# Binding the charged helices of a Cystobacterineae RNA binding protein

A histidine stood out on one helix of the target, an RNA binding protein from Cystobacterineae, with an arginine on one side, a glutamate on the other and leucines from a β-sheet nearby. A helical minibinder of 93 residues was modelled against this site. All structures here were computed, and the effect of each edit was judged from the predicted complex, with nothing measured in the laboratory.

Target sequence: MPLNGKQRRALRAKGHHLEPVVIVGQSGVTEGLLSAVEQALKDHELIKVKINEGPETRHEAADRLAEGTSSELAQLLGRTALLFKARKKDSAFDDITGHSTQSPREPKPAARRPAARKSGARKSAPRRKSPTR

Starting binder sequence: PSEEFLEAQAAYLAELVRDEMEDLGDPAELAEAIYFILFQAFERLRRRRGLSKEEAYEVVRRVFSLIRERVPIDPSIASAAMEQLRRYVRRLQ

Here is the predicted structure of the unmutated complex.
């Protein structure tokens, strides 16, 4: 789903304060890395990936990240790629995509950082802090 | 691809170029950003329309000419972006 300019600007604004959740290391864009990025996109829909040194240019790596996860690249700023993939249901970004099978938006926050209480004490299933519905 | 397709692609990609021009002041950074827009357009044509690298490159050249009618890109920046794409395409197997 290609983003238009308005959508890209809106996503860039929402992503401005995000911290990278995945880092591309010396091995580059591997299948294991793509699996991690895919999971992060399911969890957050909008994420940053830091592209460190690797065998490919930042352009090639960013394109492989987007292609390999079927996501959209909203921004490549330096070595940081902002990737977006809306969930098919319960997307927190319907106001940007206009993509609503049902419209009424759940107020799920899209951008998150590691929450405070889980600072290294994630011994229990850290799964839902608030399974609201 | 039809003339209507080329115009639609040019209109869409021109908006992406405008956004980068608003965000980037450095000419070298802007040239790379424009190159990346063209790079992705080229790869999409190959992946989604099955075009050869030569066919996709020519479509991107034509689309970029239309983009330049919509957006006042500095000629040296435009030339740098297209030359970088040309080098990539020549290395591509």

In the starting model, binder helix 1 lay against the target's basic R8, R9 and R12. Helix 2 covered the histidine, target H59, and reached target R58, D63, E67, L73 and L76. Each trial edited the best binder so far, called the parent, and was compared with it.

## Helix 1 beside target R8

With L16M, the predicted hold of the binder on the target tightened. Leucine at this helix 1 position had rested against target R8, and methionine did the same, while binder D19 gained a salt bridge to that arginine. The unbranched, flexible methionine may have let R8 settle closer to the aspartate. L16M was carried forward.

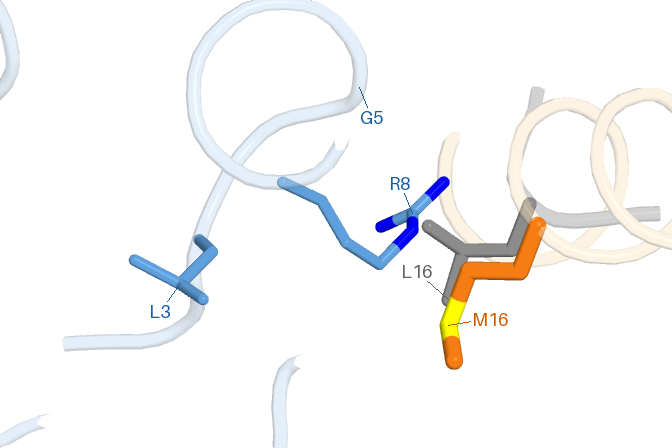
L16M beside target L3, G5 and R8, with the old side chain in gray, the new one in orange and target residues in blue. Here and below, any dashes link polar atoms that lie close in one sampled model; only those that persist from model to model count as bonds in the text.

## Aromatic residues of helices 2 and 4

When F36Q was made, predicted recognition of the target deteriorated sharply. Binder F36, on helix 2, had nestled against target H59, L73 and L76, whereas the glutamine variant could not be placed reliably. A polar amide was probably a poor substitute for a ring covering greasy leucine side chains. The parent kept F36.

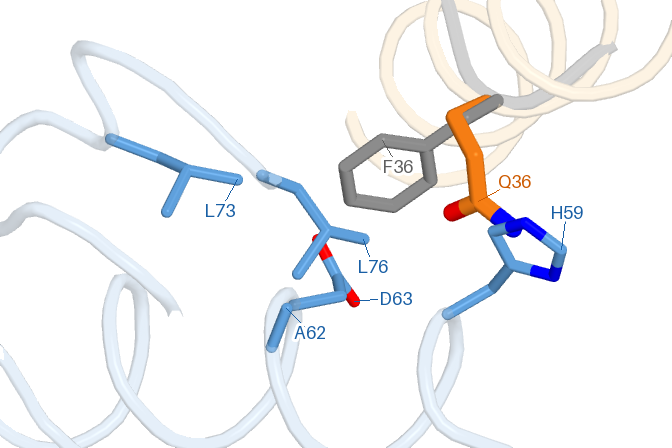
F36Q laid onto the parent's pose, with target H59, A62, D63, L73 and L76.

For Y88Q, the prediction was greatly reduced binding. Binder Y88, on helix 4, had only grazed target E60, yet its replacement left no convincing complex. So slight a contact did not explain the loss, although the tyrosine may have supported the binder's own fold. The edit was dropped.

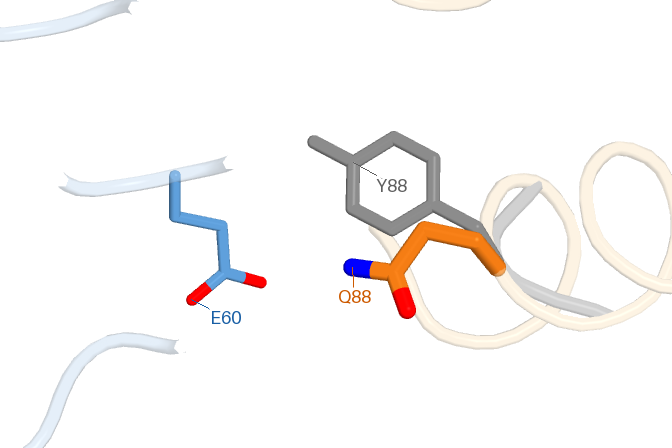
Y88Q superimposed on the parent's pose, beside target E60.

## Acidic residues facing target R12 and R58

The E20F variant's modelled grip on the target was far looser than the parent's. Binder E20, on helix 1, had formed a salt bridge with target R12, and with phenylalanine the binding arrangement became uncertain. Trading a carboxylate for a bulky, neutral ring presumably spoiled the charge match with this basic patch. E20 stayed.

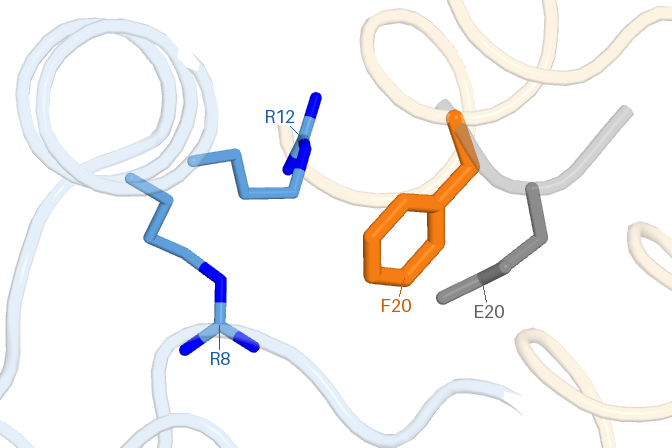
E20F with target R8 and R12.

With E32D, the computed affinity of the binder for the target rose. Glutamate at this helix 2 position had paired with target R58. Aspartate kept that salt bridge, and also lay against target H59 and hydrogen bonded to it. Being one methylene shorter, it apparently held the carboxylate where it could serve both neighbours. The variant became the parent.

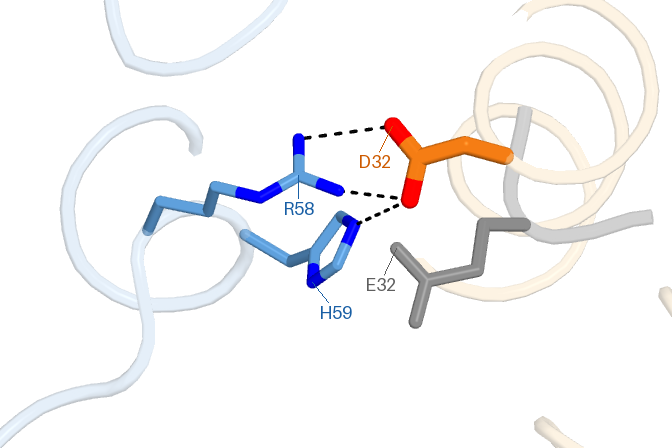
E32D with target R58 and H59.

## The middle of helix 2 and the contact with target R12

F39H+E43Q in the binder was expected to raise affinity for the target. On helix 2, F39 had contacted target H59, E60 and D63, and histidine retained H59 and E60. Binder E43 had scarcely reached target D63, whereas glutamine settled against it. Elsewhere, binder Y88 gained a hydrogen bond to target E60, and binder D19 lost its packing against target R9.

Removing a negative charge near D63 and placing a more polar ring near E60 both made chemical sense, but neither edit was tried alone, so neither could take the credit. Both were carried forward.

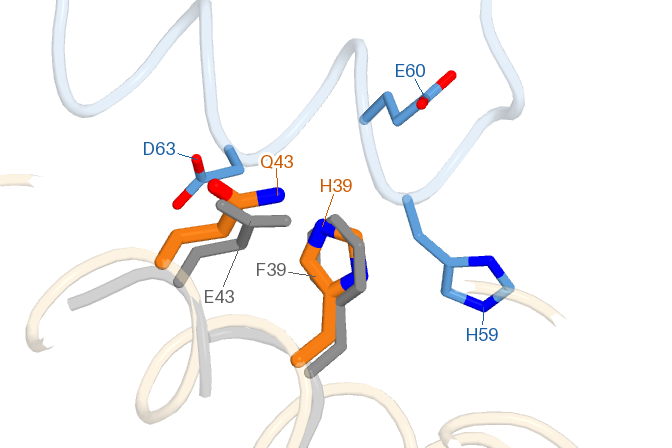
F39H+E43Q with target H59, E60 and D63.

With E20I+F36Y, the binder's predicted hold loosened greatly. In the parent, E20 had paired with target R12, and F36 had fitted against target H59, A62, L73 and L76. The variant had no dependable placement. Isoleucine removed the charge, as E20F had, while tyrosine brought a hydroxyl to a largely nonpolar patch. Either or both could have caused the loss, and neither was kept.

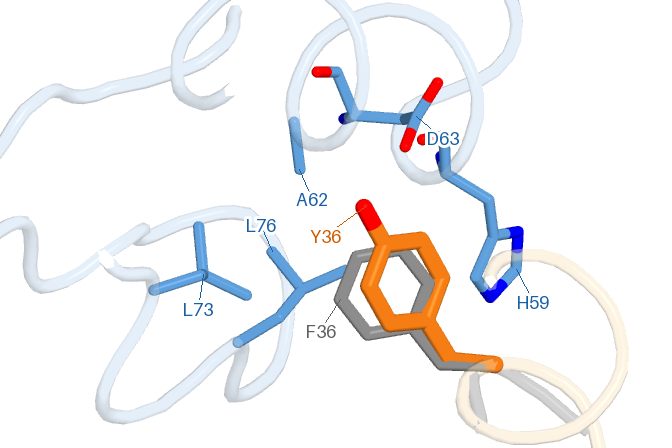
The F36Y edit of this pair, laid onto the parent's pose, with target H59, A62, D63, L73 and L76.

Once Q40R was made, modelled recognition of the target improved. Glutamine on helix 2 had only brushed target D63. Arginine lay against it and formed salt bridges with both D63 and target E67, while binder E22 on helix 1 gained one with target R9. A long, positive side chain seemed well suited to acids set a helical turn apart. Q40R joined the parent.

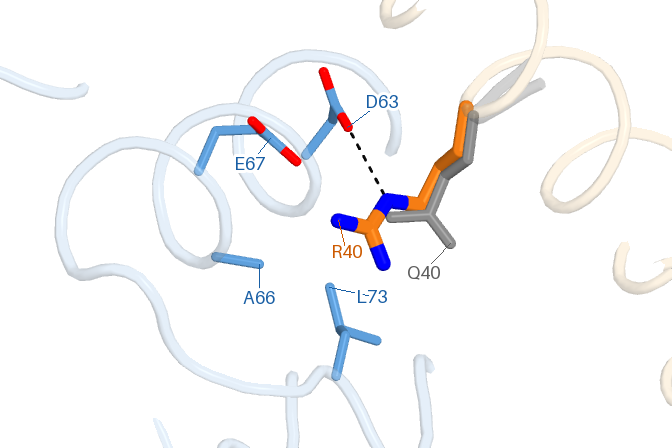
Q40R with target D63, A66, E67 and L73.

## The flank of helix 1

The prediction for R18E was essentially no change in binding. Neither arginine nor glutamate at this binder position made a lasting contact with the target, which probably explained why even a charge reversal was tolerated. The parent retained R18.

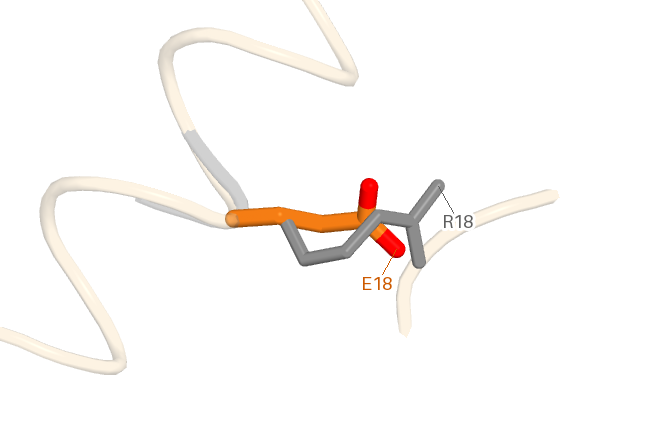
R18E, with the parent laid onto the new pose and no target residue near enough to draw.

The E22D variant's computed grip was about as tight as before. Binder E22 had reached target R9, but the shorter aspartate found no regular partner. That salt bridge appeared to be dispensable, perhaps because binder D19 also paired with R9. The edit was not kept.

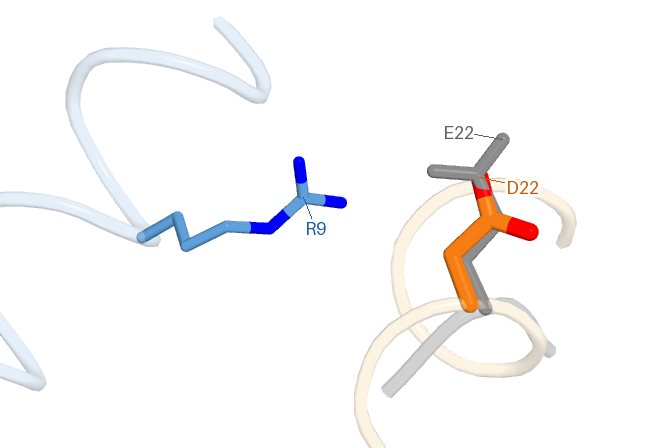
E22D with target R9.

## Helix 2 along target R58 to D63

With D32N, predicted affinity for the target fell steeply. Binder D32 had made a salt bridge to target R58 and a hydrogen bond to target H59, and the asparagine variant gave no trustworthy complex. Asparagine has nearly the same size and can still hydrogen bond, so the comparison pointed to the negative charge, which the earlier glutamate had also carried. D32 remained.

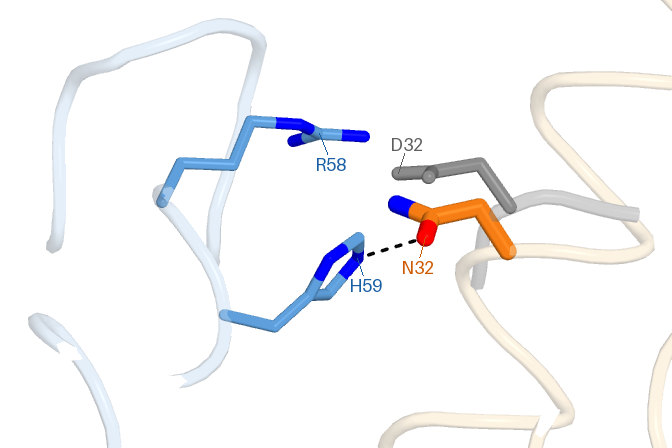
D32N with target R58 and H59.

Q43M in the binder was expected to leave affinity roughly intact. Glutamine had rested on target D63, whereas methionine only skimmed it. Close packing at this position therefore seemed to contribute little, and the parent kept Q43.

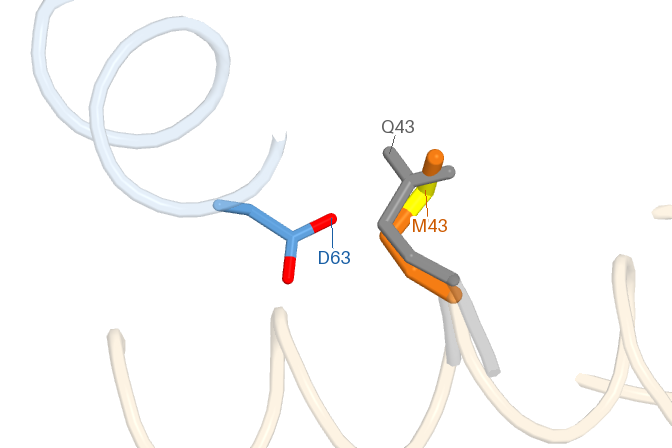
Q43M with target D63.

## Packing against target R8 and H59

With M16Y, the modelled hold on the target was about unchanged. Methionine on helix 1 had lain against target R8, and tyrosine preserved that contact while adding a hydrogen bond to it. A surface hydrogen bond often just replaces one with water, which may be why no benefit followed. M16 stayed in the parent.

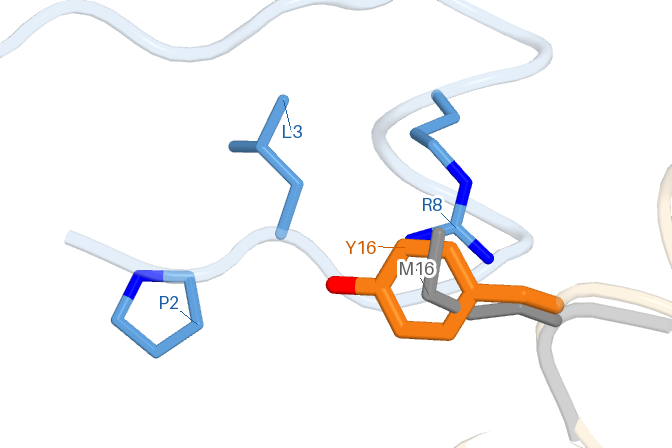
M16Y with target P2, L3 and R8.

When Y35S was made, computed recognition deteriorated severely. Binder Y35, on helix 2, had leaned on target H59, and with serine the binder's position could no longer be predicted with confidence. Serine offered a hydroxyl but little of the reach or surface of tyrosine, suggesting that the large ring mattered beside the histidine. The edit was discarded.

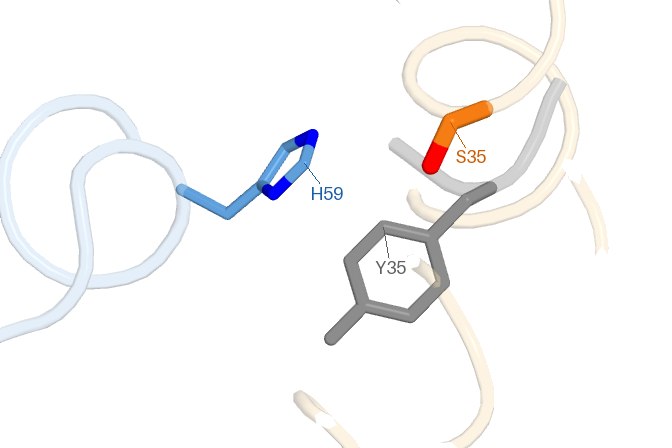
Y35S with target H59.

For M16E, the prediction was binding much like the parent's. Methionine had packed against target R8, but glutamate hardly met it, despite their opposite charges. Binder R40 meanwhile gained contact with target L73. These changes may have offset each other, or another acid may have added little with binder D19 already engaging R8. The parent was unchanged.

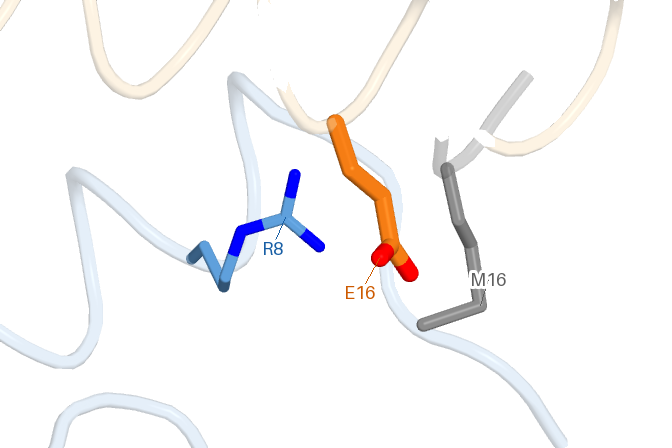
M16E with target R8.

## The rim near target R9 and D63

The E22I variant's predicted grip was neither clearly tighter nor looser. The salt bridge from binder E22 to target R9 disappeared, and isoleucine made no persistent contact in its place. As with E22D, this suggested that a salt bridge visible in a model could be worth very little. E22 was retained.

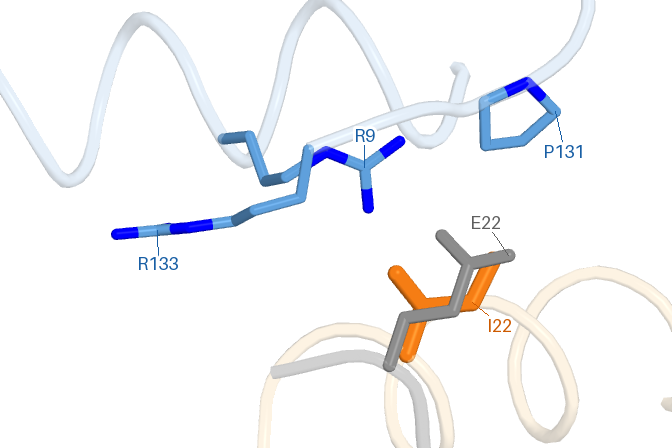
E22I with target R9, P131 and R133.

With Q43R, computed affinity stayed about where it was. Like glutamine, arginine on helix 2 lay against target D63, and it added a salt bridge there, while binder R40 picked up contact with target L73. However, the new arginine also approached target R64, and repulsion may have cancelled the gain. The edit was not carried forward.

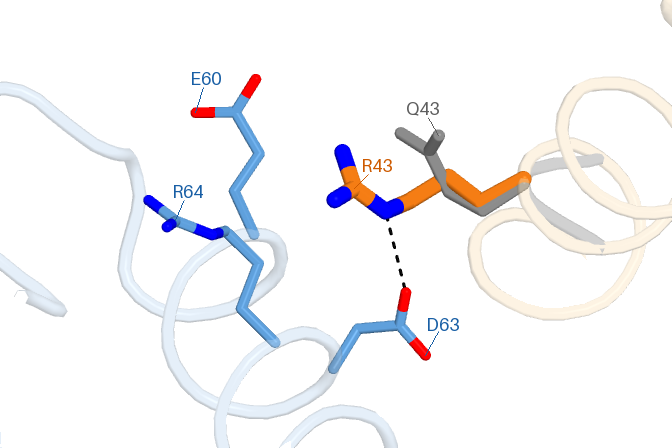
Q43R, with the parent laid onto the new pose, beside target E60, D63 and R64.

## The patch around target L73 and L76

F36N in the binder was expected to lower affinity drastically. Phenylalanine had covered target H59, A62, L73 and L76, and no reliable complex emerged with asparagine. As with glutamine, a smaller polar side chain probably could not supply the nonpolar packing. The parent kept F36.

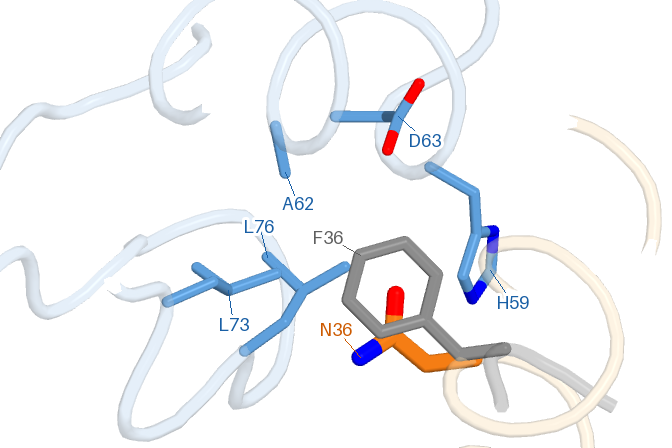
F36N with target H59, A62, D63, L73 and L76.

## The whole interface

The best design carried L16M+E32D+F39H+Q40R+E43Q. It was predicted to bind far better than the starting binder, and its interface was modelled with confidence.

Final binder sequence: PSEEFLEAQAAYLAEMVRDEMEDLGDPAELADAIYFILHRAFQRLRRRRGLSKEEAYEVVRRVFSLIRERVPIDPSIASAAMEQLRRYVRRLQ

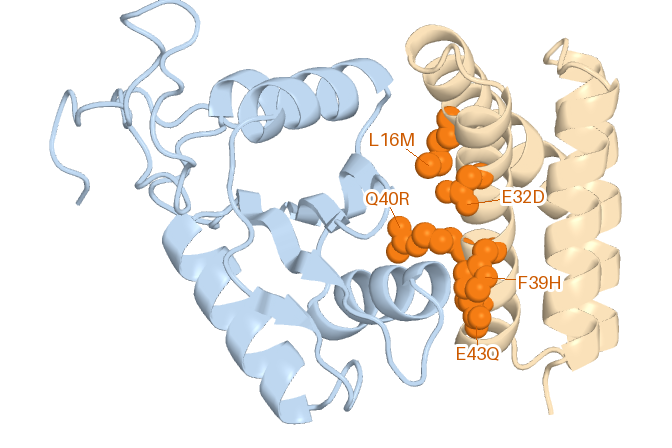
The whole final complex, with the target in pale blue, the binder in pale orange and side chains that differ from the start as orange spheres.

The predictions favored a binder that surrounded target H59 from helix 2. This meant a short acid at binder position 32 to engage target R58 and H59, a large ring such as tyrosine at 35, and phenylalanine at 36 against the target leucines. Toward target E60, D63 and E67, they favored arginine at binder position 40, with histidine at 39 and glutamine at 43 supported as a pair. On helix 1, they favored glutamate at 20 facing target R12, and methionine over leucine at 16, where tyrosine and glutamate did about as well as methionine.

Binder positions 18, 22 and 43 tolerated the single edits tried. The changes to avoid, by these predictions, were removing the charge at binder position 20 or 32, shrinking Y35 to serine, putting a polar amide at 36, and replacing Y88 with glutamine, however marginal that tyrosine first looked.